Side-chain preferences of a nanobody modelled against a Flavobacterium RelE/ParE family toxin

An arginine projects from a target helix, flanked by phenylalanine, methionine, valine and leucine, and two loops of the starting nanobody meet a third around it. The target is a RelE/ParE family toxin from a Flavobacterium type II toxin-antitoxin system.

Target sequence: MIRKVIISSKAQNSLVEIAGYIENKFSVNARIIFMKKFRDSVLIASENPKIFPLSLNDKKLHKCVVTKQTSFLYKFNPTKLEIISIFDTRQNPNKIKKDIK

Starting nanobody: QVQLVESGGGLVQPGGSLRLSCAASRSILGFLDTGWYRQAPGKERESVASHTFEETTKYADSVKGRFTISRDNAKNTVYLQMNSLKPEDTAVYYCTTSGAPFGLESWGQGTQVTVSS

Predicted complex (target, then binder):
């Protein structure tokens, strides 16, 4: 059936930061849309975890692209899907500085 | 995963007011549904109020117009303002979160509200 989803403390903190950034930069409605896309992507991975490719640097982790800016890394076994990290390019001020230069 | 701690319960006379607070160990307001349940002695647990991640609120018919759920993102806290309290509101009140498919369902330990003359 559907695997039990476990989200690490680090990933939870990142999700909160990303959602907060989106709400502050754009709107509450934009945050709601992002959160729905994120929830839908987690559901897909929990049902069919091999559908998303392995990460470039770690053969044991899969990468799901939620939006152009947000992805998460996960691992799984027959009963569980564990979200290890969530990252978003908008949270990297060094990339913004590089683009501006 | 998310720890919830309720406070603000107590003994109050009919017609009085109380404000329950639910502090979360992590920010839950941006990606979880939150709510309040209650259980009176000898009765089944019932939903009192809910606040979805889509900013929709719902109330049980028995409390509509008297109770208000709200949240404070800065304090990572959910509130239940209870006005015009009646003896039938006597119960243990529980704060909850629901975050399916994340598996982030959590319940607090409960806080006792007693409405008595």
């Amino acid at each position: 059936m559907i695997r039990k989803v476990i989200i690490s403390s680090k990933a939870q903190n990142s999700l909160v930061e990303i959602a907060g950034y989106i709400e502050n930069k754009f709107s509450v409605n934009a945050r709601i849309i992002f959160m729905k896309k994120f929830r839908d992507s987690v559901l897909i991975a929990s049902e069919n975890p091999k559908i998303f490719p392995l990460s470039l640097n770690d053969k044991k982790l899969h990468k799901c692209v939620v939006t152009k800016q947000t992805s998460f890394l996960y691992k799984f076994n027959p009963t569980k899907l564990e979200i290890i990290s969530i990252f978003d390019t908008r949270q990297n001020p060094n990339k913004i500085k590089k683009d501006i230069k | 995963q998310v720890q919830l701690v309720e406070s603000g319960g107590g003994l109050v006379q009919p017609g009085g007011s109380l404000r329950l607070s639910c502090a979360a160990s992590r920010s839950i307001l941006g990606f979880l549904d939150t709510g309040w349940y209650r259980q009176a002695p000898g009765k089944e647990r019932e939903s009192v109020a809910s606040h979805t991640f889509e900013e929709t609120t719902k109330y049980a018919d028995s409390v509509k117009g008297r109770f208000t759920i709200s949240r404070d993102n800065a304090k990572n806290t959910v509130y239940l303002q209870m006005n015009s309290l009646k003896p039938e509101d006597t119960a243990v009140y529980y704060c909850t979160t629901s975050g399916a498919p994340f598996g982030l369902e959590s319940w607090g330990q409960g806080t006792q509200v007693t409405v008595s003359s």

All structures and effects on binding are computational predictions, not measurements. Numbering is sequential along each chain and follows no antibody scheme. Each mutant is made from, and compared with, the current lead, initially the starting nanobody.

R26E reverses the charge of a CDR1 arginine that hydrogen-bonds to target Ser9 and Gln12. The predicted outcome for engagement of the target is essentially no change, and the mutation is not kept. Glu26 retains only the bond to Gln12, while binder Phe102 gains contact with target Ile7, suggesting that a positive charge is dispensable here.

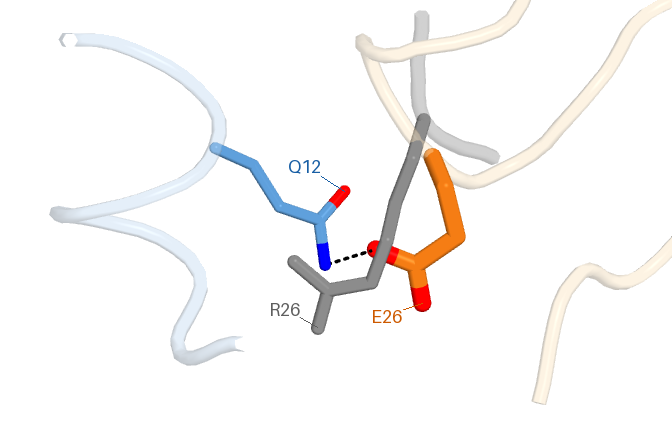
R26E beside target Gln12, with the old side chain in gray, the new one in orange and the target in blue. Throughout, dashed lines are the polar contacts of just the one model drawn; the text counts only contacts that most of the models share.

S27V places a branched, nonpolar side chain where a CDR1 serine rests against target Val16. It is expected to lower affinity. The mutant cannot be placed reliably on the target, so no contacts explain the loss.

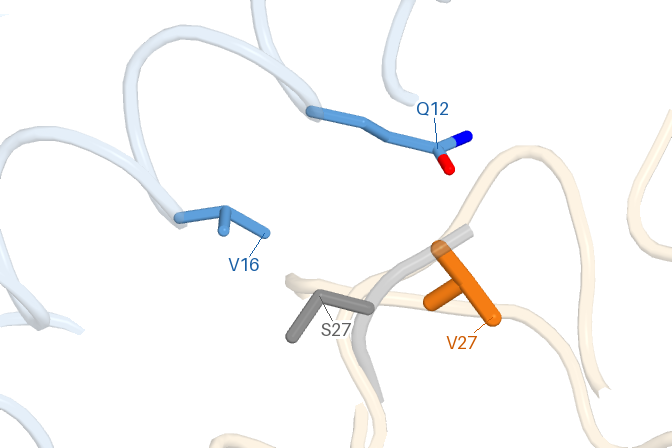
S27V, overlaid on the earlier pose, with target Gln12 and Val16.

P101E replaces the CDR3 proline lying against target Arg39, Val42 and Leu43. Carrying it, the binder is predicted to attach less firmly. No dependable pose emerges; a carboxylate may suit the two aliphatic neighbours poorly, despite the nearby arginine.

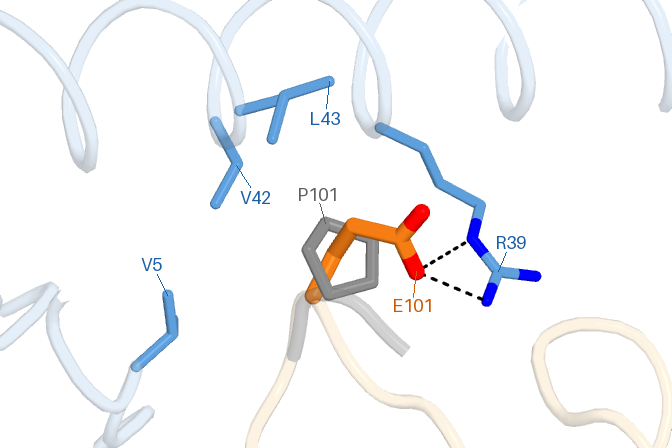
P101E with target Val5, Arg39, Val42 and Leu43.

F53E exchanges the CDR2 ring that covers target Met35 and Arg39 for an acid. The mutant shows a computed loss in affinity. Its placement is uncertain, but glutamate plausibly cannot replace the ring's broad nonpolar surface.

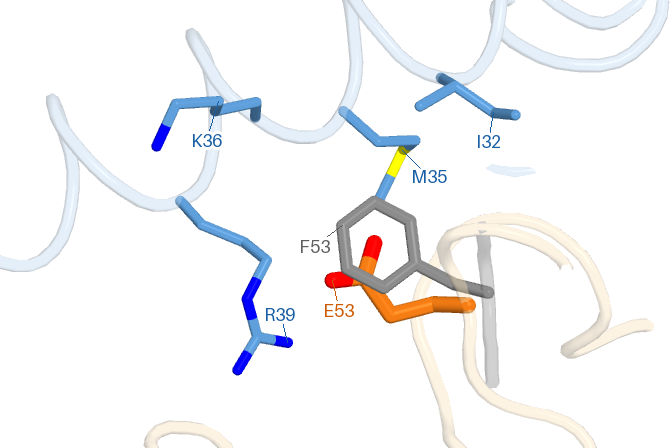
F53E with target Ile32, Met35, Lys36 and Arg39.

D33V removes a CDR1 aspartate that only grazes target Arg39. The modelled outcome for engagement is a loss. The complex is poorly defined, though an acid near this arginine may help electrostatically even with little direct contact.

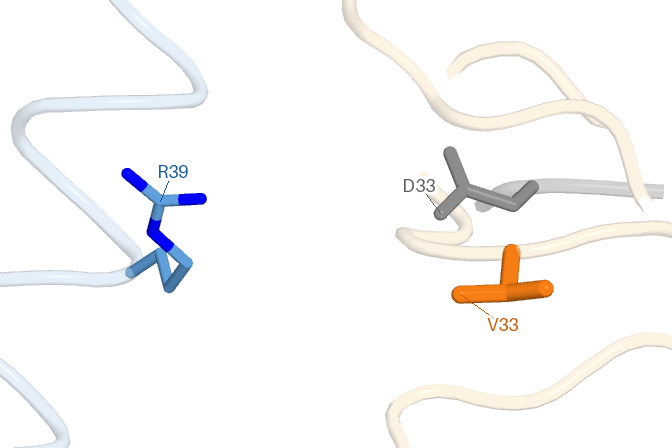
D33V beside target Arg39.

F31H alters a CDR1 residue that contacts target Leu15, Val16 and Met35 and makes a backbone hydrogen bond to Arg39. The mutation is expected to reduce affinity. No reliable arrangement is found, and histidine is probably too polar for this hydrophobic patch.

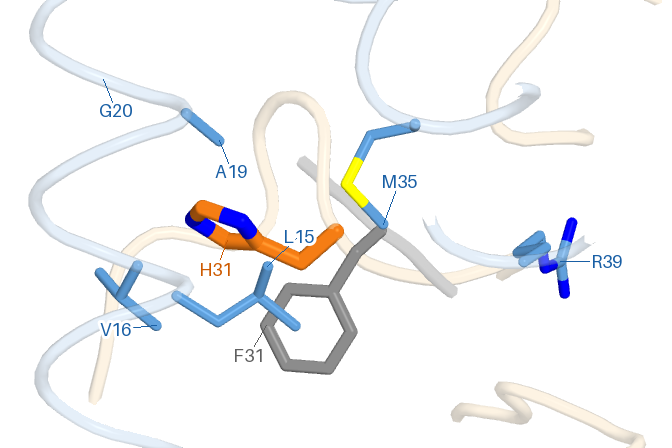
F31H among target Leu15, Val16, Ala19, Gly20, Met35 and Arg39.

E54I puts isoleucine in place of the CDR2 glutamate that leans on target Ile32. With it, the binder is predicted to hold less firmly. The pose is unresolved, but matching a hydrophobic neighbour apparently does not make up for removing the acid.

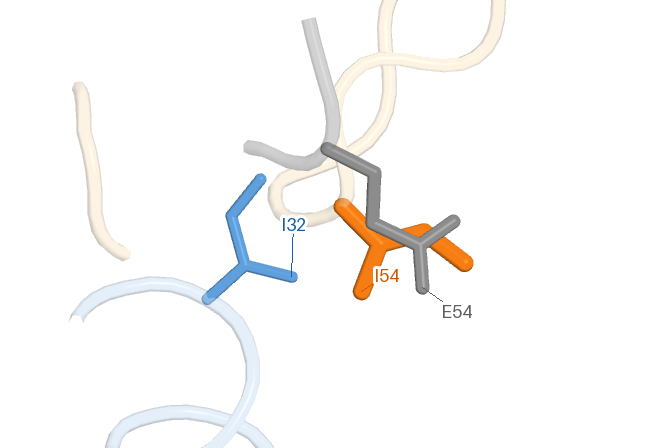
E54I beside target Ile32.

E54Y replaces the same glutamate, next to target Ile32, with an aromatic residue. The computed result is a loss in affinity. Again there is no trustworthy pose, and the two substitutions together suggest that negative charge matters here, perhaps because target Lys36 is close.

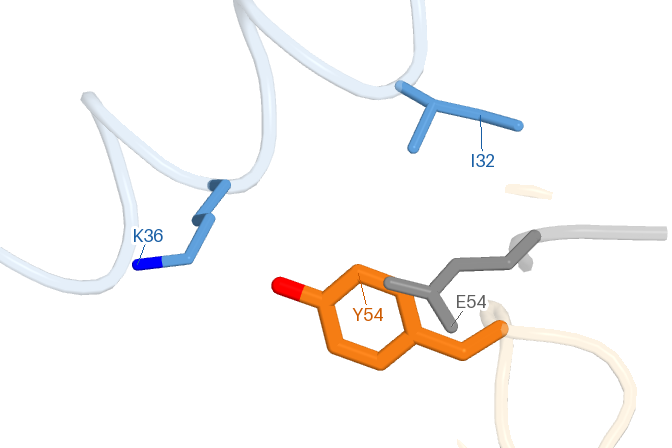
E54Y with target Ile32 and Lys36.

G103F adds a ring to a CDR3 glycine in marginal contact with target Val5. The predicted effect on engagement is a loss. The binding geometry is uncertain; the loop may need glycine's flexibility or lack room for a ring.

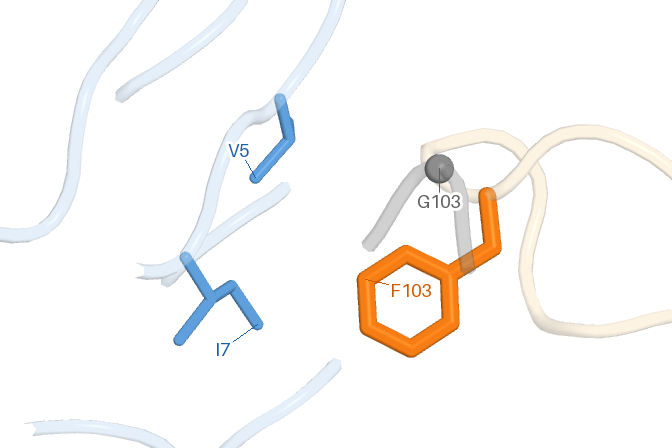
G103F with target Val5 and Ile7.

G30I enlarges a CDR1 glycine that only brushes target Arg31 and Met35. It is expected to raise affinity, and this mutant replaces the starting nanobody as the current lead. Ile30 lies against target Arg31, while binder Phe31 loses contact with target Val16. The gain may come from covering the aliphatic part of the arginine.

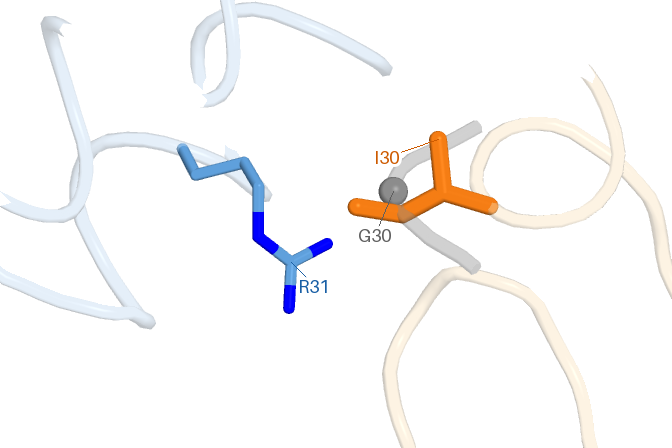
G30I beside target Arg31.

F53E+E54F swaps two CDR2 neighbours. In the current lead, Phe53 touches target Met35, Lys36 and Arg39, and Glu54 touches target Ile32 and forms a salt bridge with Lys36. Carrying the swap, the binder is predicted to attach far less firmly. No credible pose remains. Because composition is unchanged, the exact placement of ring and acid appears to matter.

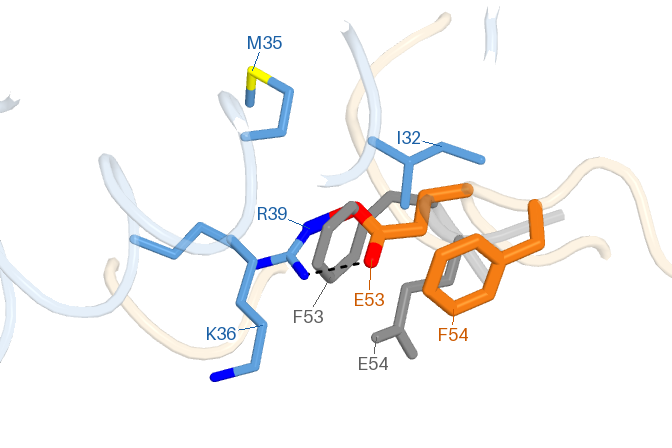
F53E+E54F with target Ile32, Met35, Lys36 and Arg39.

A100G+F102L trims two CDR3 residues: Ala100, whose backbone hydrogen-bonds to target Arg39, and Phe102, which contacts target Phe38, Arg39 and Val42. The mutant shows a large computed gain in affinity and becomes the current lead. Leu102 keeps the ring's partners and adds target Ile7. Binder Gly99 takes over the backbone bond as Gly100 nearly loses touch with the arginine. A better-seated loop is a plausible cause, although this comparison cannot separate the two mutations.

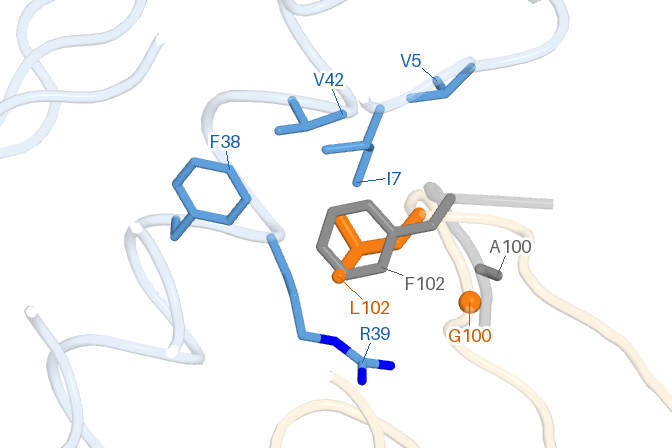
A100G+F102L with target Val5, Ile7, Phe38, Arg39 and Val42.

P101I+L102F changes the proline touching target Arg39 and Leu43 and the leucine touching target Ile7, Phe38, Arg39 and Val42. The modelled outcome for engagement is a loss. Ile101 trades target Leu43 for Val42, while Phe102 keeps the leucine's partners, so the contacts offer no clear explanation.

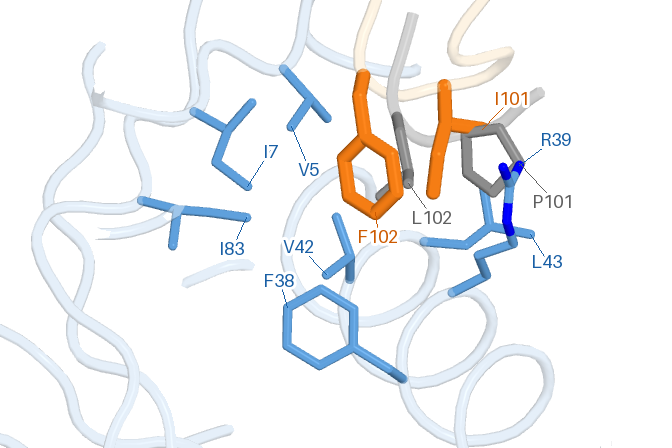
P101I+L102F with target Val5, Ile7, Phe38, Arg39, Val42, Leu43 and Ile83.

L102F alone replaces that leucine, between target Ile7, Phe38, Arg39 and Val42, with binder Gly100 still present. It is expected to lower affinity sharply. The ring retains only target Phe38 and Val42, and CDR1 loses contacts with target Leu15 and Val16. This isolates a preference for leucine, probably one of shape. The milder loss with P101I+L102F hints that Ile101 partly compensates for the ring.

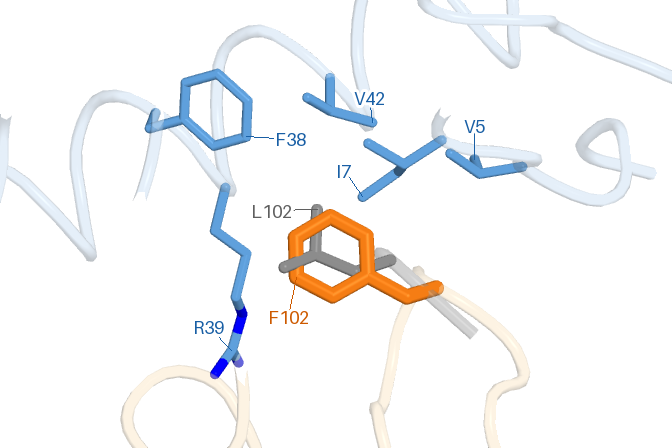
L102F with target Val5, Ile7, Phe38, Arg39 and Val42.

E54G removes the CDR2 side chain that contacts target Ile32 and pairs with Lys36. The binder is then predicted to attach much less firmly. It has no well-defined pose. Glycine may loosen the loop, but loss of the acid is common to every substitution tried here.

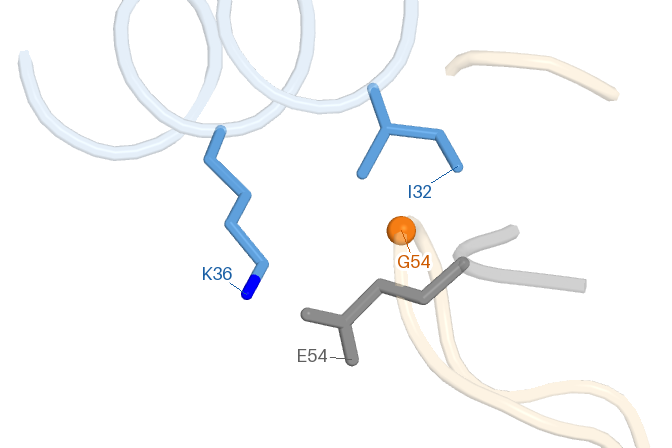
E54G with target Ile32 and Lys36.

F53W enlarges the CDR2 ring lying across target Met35, Lys36 and Arg39. The computed result is a large loss in affinity. Trp53 keeps the first two partners but leaves the arginine, and binder Ser27 and Ile28 lose contacts with the target helix bearing Gln12, Leu15 and Val16. The bulkier ring may shift the whole nanobody.

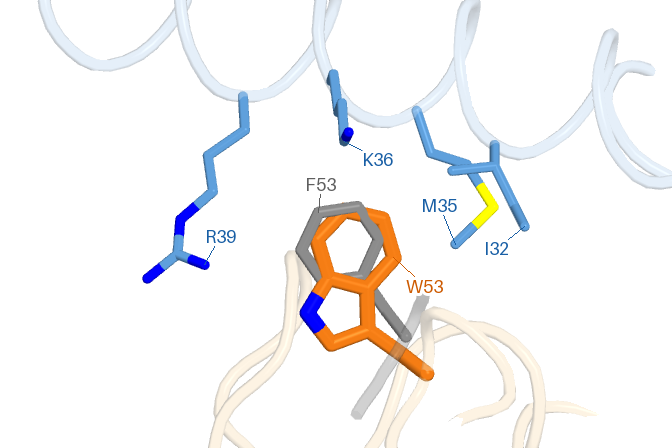
F53W with target Ile32, Met35, Lys36 and Arg39.

I30Q+E55F changes two partners of target Arg31: Ile30 of CDR1, which rests on it, and Glu55 of CDR2, which forms a salt bridge with it. The predicted outcome for engagement is a loss. Gln30 makes a backbone hydrogen bond to the arginine, Phe55 meets target Val28 and Ile32, and CDR1 loses contacts with target Leu15. The new interactions seem not to repay the lost packing and charge pair, though neither mutation can be singled out.

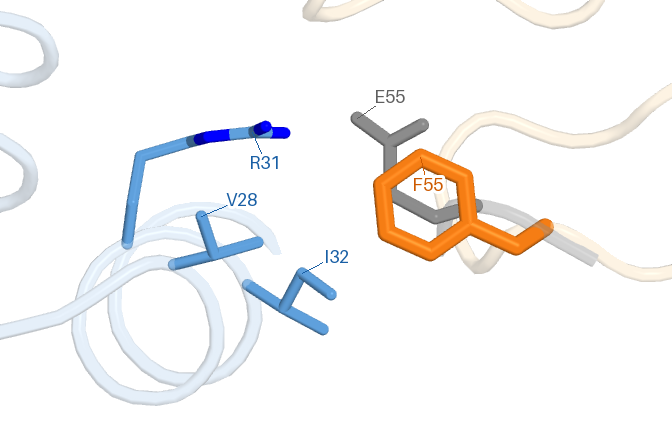
E55F with target Val28, Arg31 and Ile32.

F53P+L102I alters the CDR2 ring on target Met35, Lys36 and Arg39, and the CDR3 leucine on target Ile7, Phe38, Arg39 and Val42. The pair is expected to lower affinity greatly. Pro53 keeps only the arginine, whereas Ile102 retains all the leucine's partners. The contacts point toward the missing ring, but isoleucine is not tested alone and may also contribute.

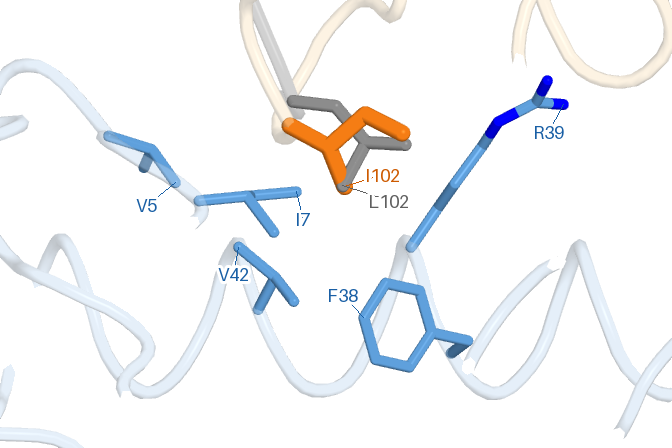
L102I with target Val5, Ile7, Phe38, Arg39 and Val42.

F31V shrinks the CDR1 residue that now contacts target Leu15, Ala19, Phe34 and Met35 and bonds through its backbone to Arg39. Carrying it, the binder is predicted to attach more firmly, and it becomes the current lead. Val31 keeps the backbone bond and sits against target Leu15, Val16 and Met35. Binder Phe53 gains a backbone hydrogen bond to target Arg31, and binder Leu104 reaches target Gln12. A smaller side chain that, unlike histidine, stays nonpolar may let the neighbouring loops settle closer.

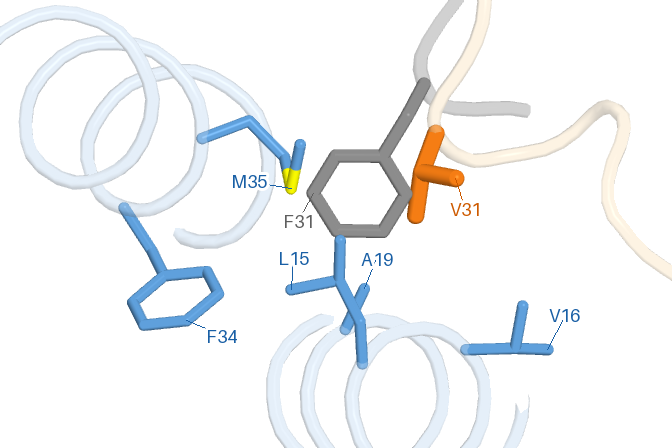
F31V among target Leu15, Val16, Ala19, Phe34 and Met35.

The best design overall is this mutant, which carries G30I+F31V+A100G+F102L. Its interface is modelled with confidence, and its predicted binding is far better than that of the starting nanobody.

Final sequence: QVQLVESGGGLVQPGGSLRLSCAASRSILIVLDTGWYRQAPGKERESVASHTFEETTKYADSVKGRFTISRDNAKNTVYLQMNSLKPEDTAVYYCTTSGGPLGLESWGQGTQVTVSS

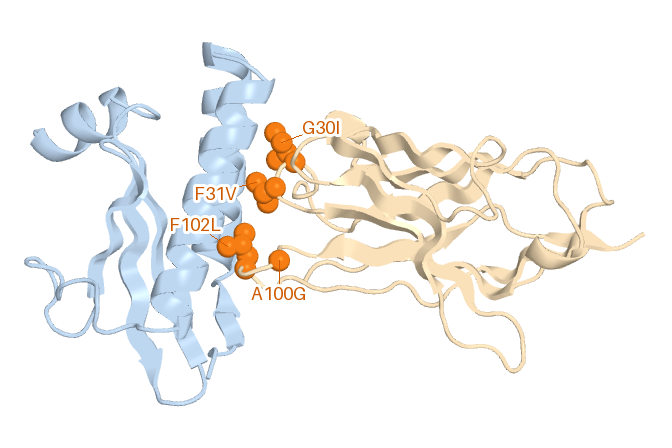
The final complex, with the target in pale blue, the binder in pale orange and the side chains that differ from the start as orange spheres.

The predictions favor a binder that surrounds target Arg39, using a salt bridge from Asp33, backbone hydrogen bonds from Val31 and Gly99, and packing from Phe53, Pro101 and Leu102. On the adjoining hydrophobic surfaces they favor modest aliphatic side chains over phenylalanine: valine at binder position 31 against target Leu15, Val16 and Met35, and leucine at 102 against target Ile7, Phe38 and Val42. Binder position 53 differs, preferring phenylalanine to every replacement tried. The target's other basic residues are best met by binder Ile30 and Glu55 at Arg31, and by binder Glu54 near Lys36, although that last salt bridge is absent from the final model.

Binder position 26 tolerates charge reversal, and the separate contribution of Gly100 remains unsettled. The predictions disfavor removing the binder's acids at 33 and 54, placing polar or charged side chains at 31, 53 or 101, and adding bulk at 27, 53 or 103.